# Designing a nanobody against a UrcA family protein

The target is a UrcA family protein from Kordiimonadales.

Target sequence: MKRSTFAFALLAVSLGAVPAAAENCGEPPLTVPSIPGDGGALTTDELRDARDTVIAYSNSVDAYLACMDERMVKLSPYMTKDQYARWTEDSNALHDGRRDLQIKLNEAIRAYRRAQG

Starting nanobody, numbered sequentially along the chain: EVQLLESGGGLVQPGGSLRLSCAASGRDDFIDDMGWFRQAPGKGREFVATIRLSGGSTYYGDSVKGRFTISRDNSKNTAYLQMNSLRAEDTAVYYCAAIPWLDSSPDYLKEVDYWGQGTQVTVSS

The predicted pose of the binder on its target:
């Protein structure tokens, strides 16, 4: 069912002092974009824009996590417990933020449908 | 509105095969996936498989991975579930589902927007 590769172990990434991985993978997309909460008040185009925003964010999360998974194979022998914990926290936040945003979009779509009919 | 009509259920022996079809009619701009769920007697509905309507990416529940294959024919708006190596545990009513865009969810069932009426699959010796 799930398209995410959630089976991998959660890893933590430290502050901006993380070598090479931060340079090669860019900024973690921790800022979850906003979408309108009242789908019933949206036009069809506004709702499509919201959907496009969610899909783009989800793709950025996938790209970042895939890049970091590859880098963490090299970094893990050198990471402290605190660095592991921070990576785990950031990875969990990315997964949770994406999941919550997708659920919010679907709720907005349902509200839009109710307003249409 | 989207209407879903399943077909292809039936009685089959363990180890056998069946192919389910789900024909979709109507329109909804915010449906991105089609899928299959199943409900065994006395149990809740269980995720079986999904396919993304754009691009054809597929995903399977652990209990059917390697035995079932979901596919679609864009020209007919029809999804198929090829079920091989059937077991008694696969006995259930199989429901087609139309689903908005969803990358992951711990409660995938609540995200289904349209259901078919279901088709019975019975695997017995």

Every structure and every change in binding described here is a computed prediction, not a measurement.

## Positions 33 and 103

The first step changes the nanobody's aspartate 33 to glutamate, in CDR1, and is predicted to weaken binding. Asp33 has no stable contact with the target, and with the longer Glu33 the complex can no longer be modelled with confidence. The contacts do not explain the result. The starting design remains the template, the best design so far, on which the next substitution is made.

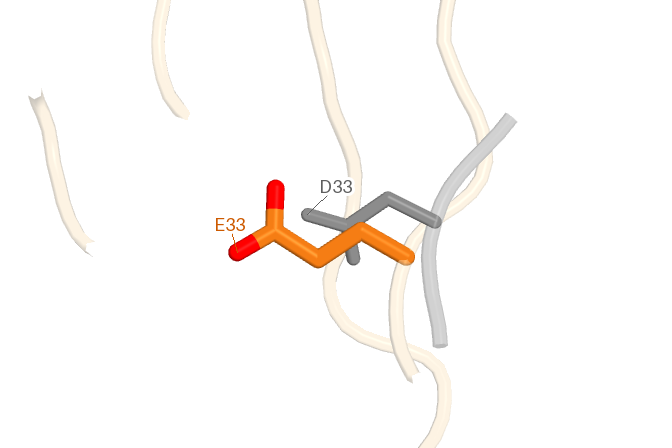
Aspartate 33 to glutamate, with no target residue near enough to draw; close-ups show the old side chain in gray, the new one in orange and target residues in blue. These views use one predicted model apiece and draw its polar contacts as dashes; a bond that most other predictions lack is treated as absent in the text.

Changing aspartate 103 to histidine, in CDR3, gives a better predicted binder. Asp103 forms a salt bridge with the target's Arg98 and a hydrogen bond to its Ser58, but it also lies close to the like charge of target Asp62. His103 gives up the salt bridge and the Ser58 bond. Instead it packs against and hydrogen-bonds to both Asp62 and Arg98, while keeping a backbone hydrogen bond to target Gln102.

Histidine can be neutral and can both donate and accept hydrogen bonds, which plausibly suits a site between opposite charges. This variant becomes the template.

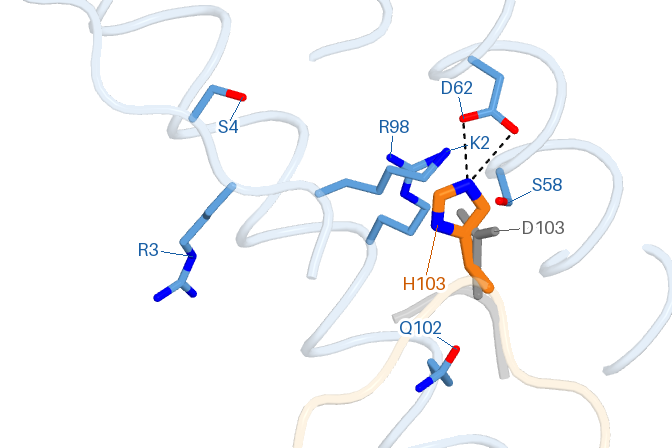
Aspartate 103 to histidine, with target residues including Ser58, Asp62, Arg98 and Gln102.

## CDR1 and its neighbors on the target

With aspartate 28 changed to glutamate, predicted affinity is much lower. The nanobody's Asp28 forms a salt bridge with target Arg113, whereas the Glu28 variant has no reliable modelled position on the target. The charge is the same, so the length of the side chain or its effect on loop shape probably matters. The template keeps Asp28.

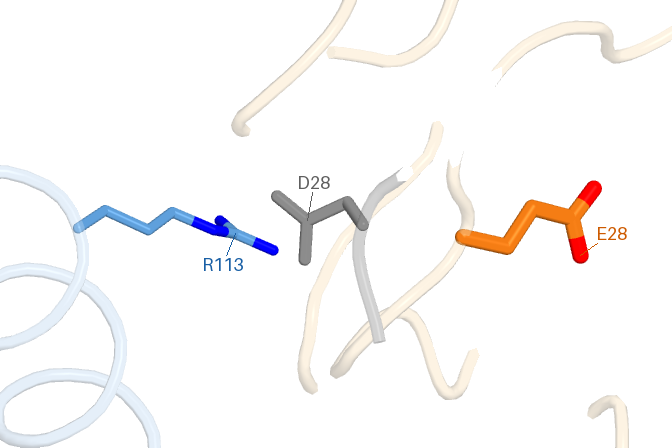
Aspartate 28 to glutamate, beside target Arg113.

The next step combines phenylalanine 30 to valine in CDR1 with glutamate 111 to aspartate and tyrosine 114 to threonine in CDR3. The variant ranks far lower and is set aside. In the template, Phe30 lies against the target's Thr44, Leu47, Arg48, Arg51, Ile109 and Tyr112. Glu111 hydrogen-bonds to target Asn106, and Tyr114 only grazes target Arg113.

All three replacements are smaller, and no trustworthy complex emerges. Losing the extensive packing of Phe30 is a plausible cause, but this step cannot separate the three effects.

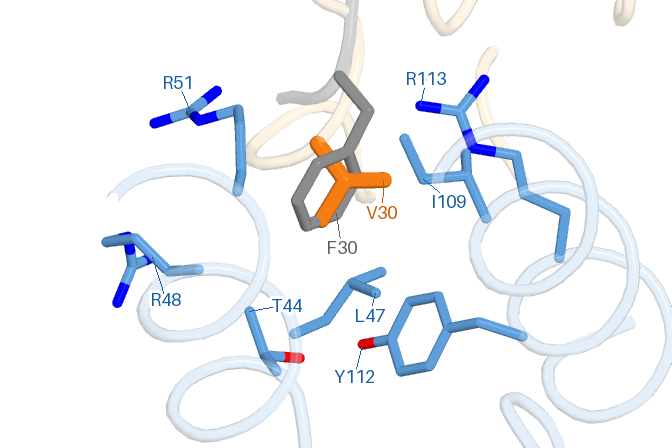
Phenylalanine 30 to valine, among target Thr44, Leu47, Arg48, Arg51, Ile109, Tyr112 and Arg113.

On its own, phenylalanine 30 to tyrosine is predicted to weaken binding greatly. The binding mode becomes uncertain, although tyrosine adds only a hydroxyl to the ring. The target's Leu47, Ile109 and Tyr112, with the nonpolar stems of its arginines, may leave no room or partner for that polar group. The template is unchanged.

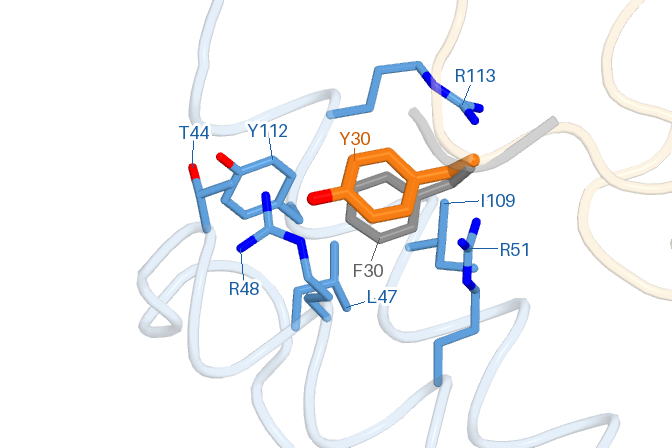
Phenylalanine 30 to tyrosine, with target Leu47, Ile109, Tyr112 and their neighbors.

Phenylalanine 30 to leucine makes a much poorer predicted binder. Leucine is hydrophobic, yet this variant also fails to settle into a dependable complex. A smaller, branched side chain presumably cannot cover the target surface that the flat ring spans, from Thr44 to Tyr112. Phe30 stays.

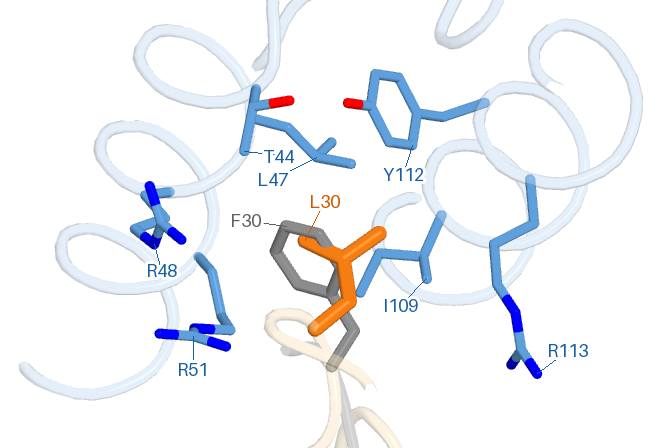
Phenylalanine 30 to leucine, with target residues including Thr44, Leu47, Ile109 and Tyr112.

Aspartate 29 to glutamate raises predicted affinity. Asp29 forms a salt bridge with target Arg48. Glu29 keeps it and also engages target Arg51, through a salt bridge and a backbone hydrogen bond, probably helped by its extra reach.

The rest of the interface adjusts. The nanobody's Lys110 gains a backbone hydrogen bond to target Arg110, and its Asp113 now packs on that arginine. Meanwhile its Asp32 loses a salt bridge to Arg51, Leu102 stops packing on Gln102, and His103 loses its hydrogen bond to Asp62. The gain is the net result of these exchanges, and Glu29 enters the template.

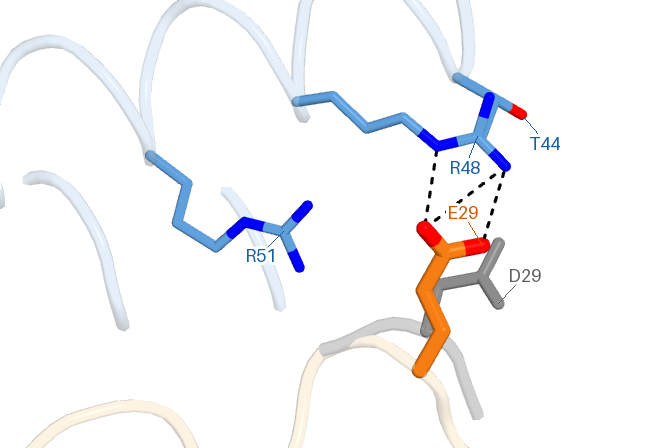
Aspartate 29 to glutamate, near target Thr44, Arg48 and Arg51.

## CDR3 along the target's helices

Proline 100 to glycine and serine 104 to threonine, made together, lower predicted affinity sharply. Pro100 packs against target Asn106, which Gly100 hardly reaches. Ser104 makes a backbone hydrogen bond to target Gln102, while Thr104 has no lasting contact.

The nanobody's Asp32 and His103 recover their bonds to Arg51 and Asp62, but its Asp113 no longer packs on Arg110 and its Tyr114 loses its packing and hydrogen bond with Arg113. Glycine may loosen the loop, or the branched threonine may distort it. Neither substitution is kept.

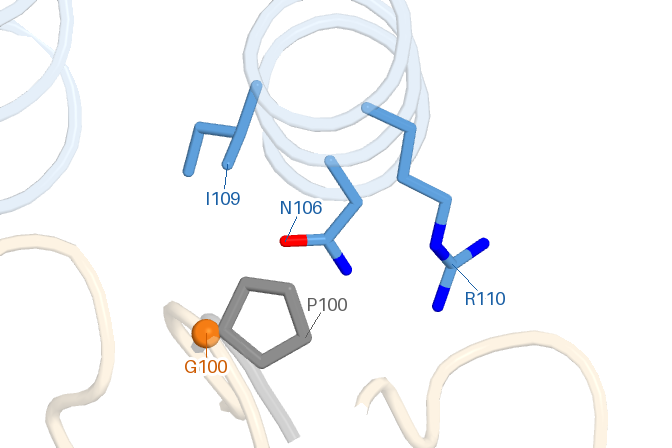
Proline 100 to glycine, near target Asn106, Ile109 and Arg110.

The pairing of proline 106 to isoleucine with tyrosine 108 to arginine is predicted to strengthen binding. The nanobody's Pro106 packs on target Arg99, and Ile106 extends this packing to Gln102. Neither Tyr108 nor Arg108 touches the target consistently.

Nearby, His103 packs on and hydrogen-bonds to Asp62 again. The nanobody's Trp101 loses its packing on Val54 and its backbone bond to Asn106, and Ser104 loses its backbone bond to Gln102. These shifts suggest that the loop reseats itself, though the credit cannot go to either substitution alone. Both join the template.

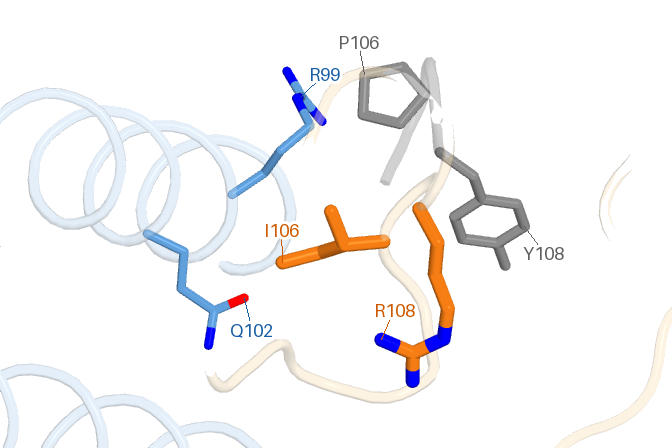
Proline 106 to isoleucine and tyrosine 108 to arginine, with the old binder laid onto the new pose and target Arg99 and Gln102 drawn.

Next come proline 100 to aspartate, tryptophan 101 to tyrosine and histidine 103 to aspartate. The result is a far poorer predicted binder, and the template stands. Asp100 still packs on target Asn106 and adds salt bridges to Arg110 and Arg113. Tyr101 keeps the tryptophan's packing on Ile55 and Gln102 and makes backbone bonds to Gln102 and Asn106, but loses Ser58. Asp103 forms a salt bridge with Arg98 and stays on Gln102, but gives up the histidine's contacts with Asp62.

New salt bridges therefore do not guarantee a better prediction. The earlier comparison at position 103 suggests that restoring aspartate contributes to the loss, and the smaller ring at 101 or the missing proline may add to it.

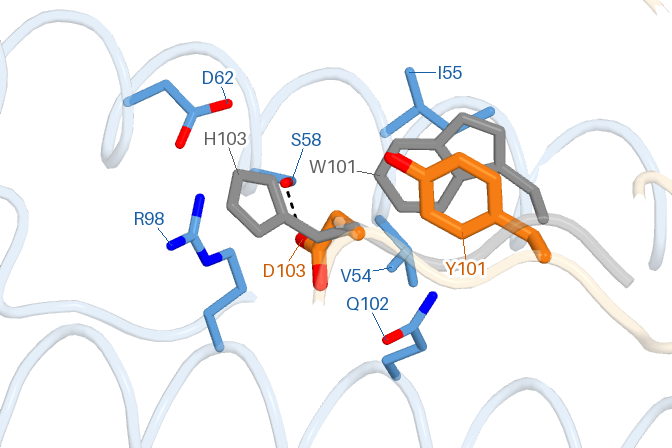
Tryptophan 101 to tyrosine and histidine 103 to aspartate, with target Val54, Ile55, Ser58, Asp62, Arg98 and Gln102.

## Charged and nonpolar contacts in both loops

Aspartate 28 to glutamine, combined with glutamate 111 to lysine, ranks far below the template and is dropped. The nanobody's Asp28 pairs with target Arg113, and its Glu111 has a salt bridge to Arg110 and a hydrogen bond to Asn106. The variant cannot be placed on the target with any certainty. One acid is neutralized and the other replaced by a positive charge facing an arginine, so poorer charge complementarity is a likely explanation, with each substitution's share unknown.

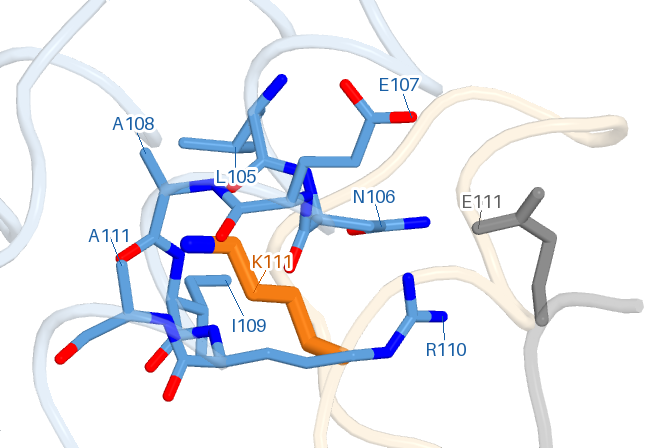
Glutamate 111 to lysine, with the variant laid onto the earlier design's pose beside target residues including Asn106 and Arg110.

Isoleucine 106 to alanine leaves predicted affinity about the same. Ile106 packs on target Arg99 and Gln102, whereas Ala106 merely brushes Gln102, and Trp101 regains its contact with target Val54. The isoleucine's packing thus seems dispensable. The earlier gain may owe more to removing the proline, or to the nanobody's Arg108. The template retains Ile106.

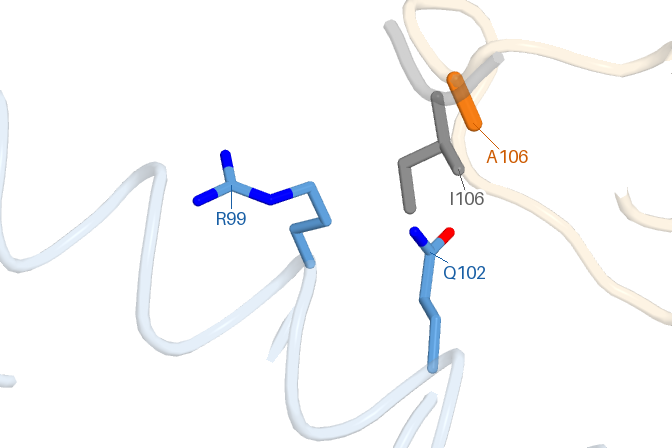
Isoleucine 106 to alanine, beside target Arg99 and Gln102.

Changing phenylalanine 30 to histidine is predicted to weaken binding severely. Histidine is flat and aromatic, but also smaller and more polar, and the model finds no convincing arrangement for the complex. Taken with tyrosine and leucine, this suggests that the patch around target Leu47, Ile109 and Tyr112 needs both the shape and the nonpolar character of phenylalanine. Phe30 is retained.

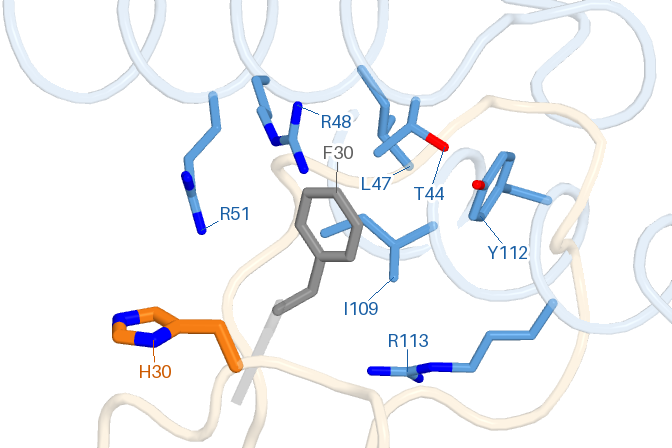
Phenylalanine 30 to histidine, with the variant laid onto the earlier design's pose among target residues including Leu47, Ile109 and Tyr112.

With serine 105 changed to glutamate, in CDR3, the design ranks higher. Ser105 makes only glancing contact with target Arg98. Glu105 forms a salt bridge with it and a hydrogen bond to target His95, although the nanobody's Pro100 loses its packing on Asn106. A long acidic side chain appears to suit this spot, supplying the charge partner that Arg98 lost at position 103 while histidine stays beside Asp62. This design becomes the template.

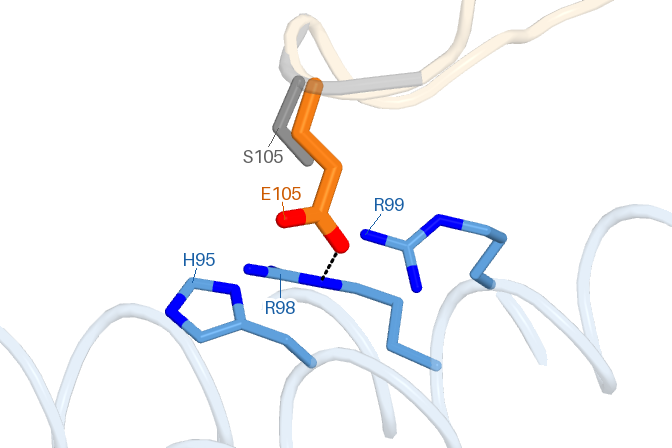
Serine 105 to glutamate, with target His95, Arg98 and Arg99.

Aspartate 33 to glutamate in CDR1, with isoleucine 99 to phenylalanine and tyrosine 114 to phenylalanine in CDR3, gives higher predicted affinity. The nanobody's positions 33 and 99 have no persistent target contact before or after. Phe114 keeps the tyrosine's packing on target Arg113 but loses its hydrogen bond.

The contacts do not account for the gain, which might come from how the loops are supported. Glu33 ranked lower on its own in the starting design, so here it is either tolerated in a new context or outweighed by its companions. All three substitutions are carried forward.

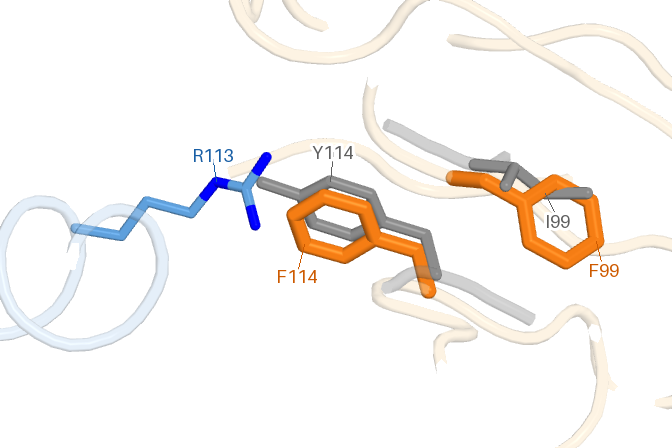
Tyrosine 114 to phenylalanine and isoleucine 99 to phenylalanine, with target Arg113.

## What the target wants from a binder

This last template is the best design overall. It ranks far above the start, and its interface is predicted with confidence. It carries Glu29, Glu33, Phe99, His103, Glu105, Ile106, Arg108 and Phe114.

Final sequence: EVQLLESGGGLVQPGGSLRLSCAASGRDEFIDEMGWFRQAPGKGREFVATIRLSGGSTYYGDSVKGRFTISRDNSKNTAYLQMNSLRAEDTAVYYCAAFPWLHSEIDRLKEVDFWGQGTQVTVSS

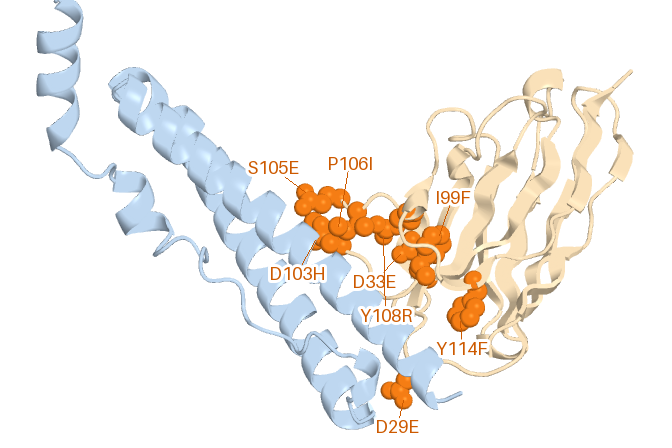
The whole final complex, with the target in pale blue, the nanobody in pale orange and the side chains that differ from the start as orange spheres.

The predictions favor a binder that meets this arginine-rich helical surface with well-placed acids and aromatic rings. In CDR1, they favor phenylalanine at 30, against the target patch around Leu47, Ile109 and Tyr112. They also favor aspartate at 28 for target Arg113 and glutamate at 29 for target Arg48, so each acid's length matters along with its charge.

In CDR3, they favor histidine at 103, between target Asp62 and Arg98, and glutamate at 105, toward His95 and Arg98. The best design also keeps Trp101 on the target's Ile55, Ser58 and Gln102, and keeps Glu111 and Asp113 against the target's Arg110 and, for Asp113, Arg113, though none of these three is tested alone. Position 106 accepts either isoleucine or alanine.

The predictions argue against tyrosine, leucine or histidine at 30, a longer acid at 28, and aspartate at 103 beside the target's Asp62. On the weaker evidence of combined substitutions, they also discourage replacing Pro100 or Trp101 and putting a positive charge at 111, opposite the target's Arg110.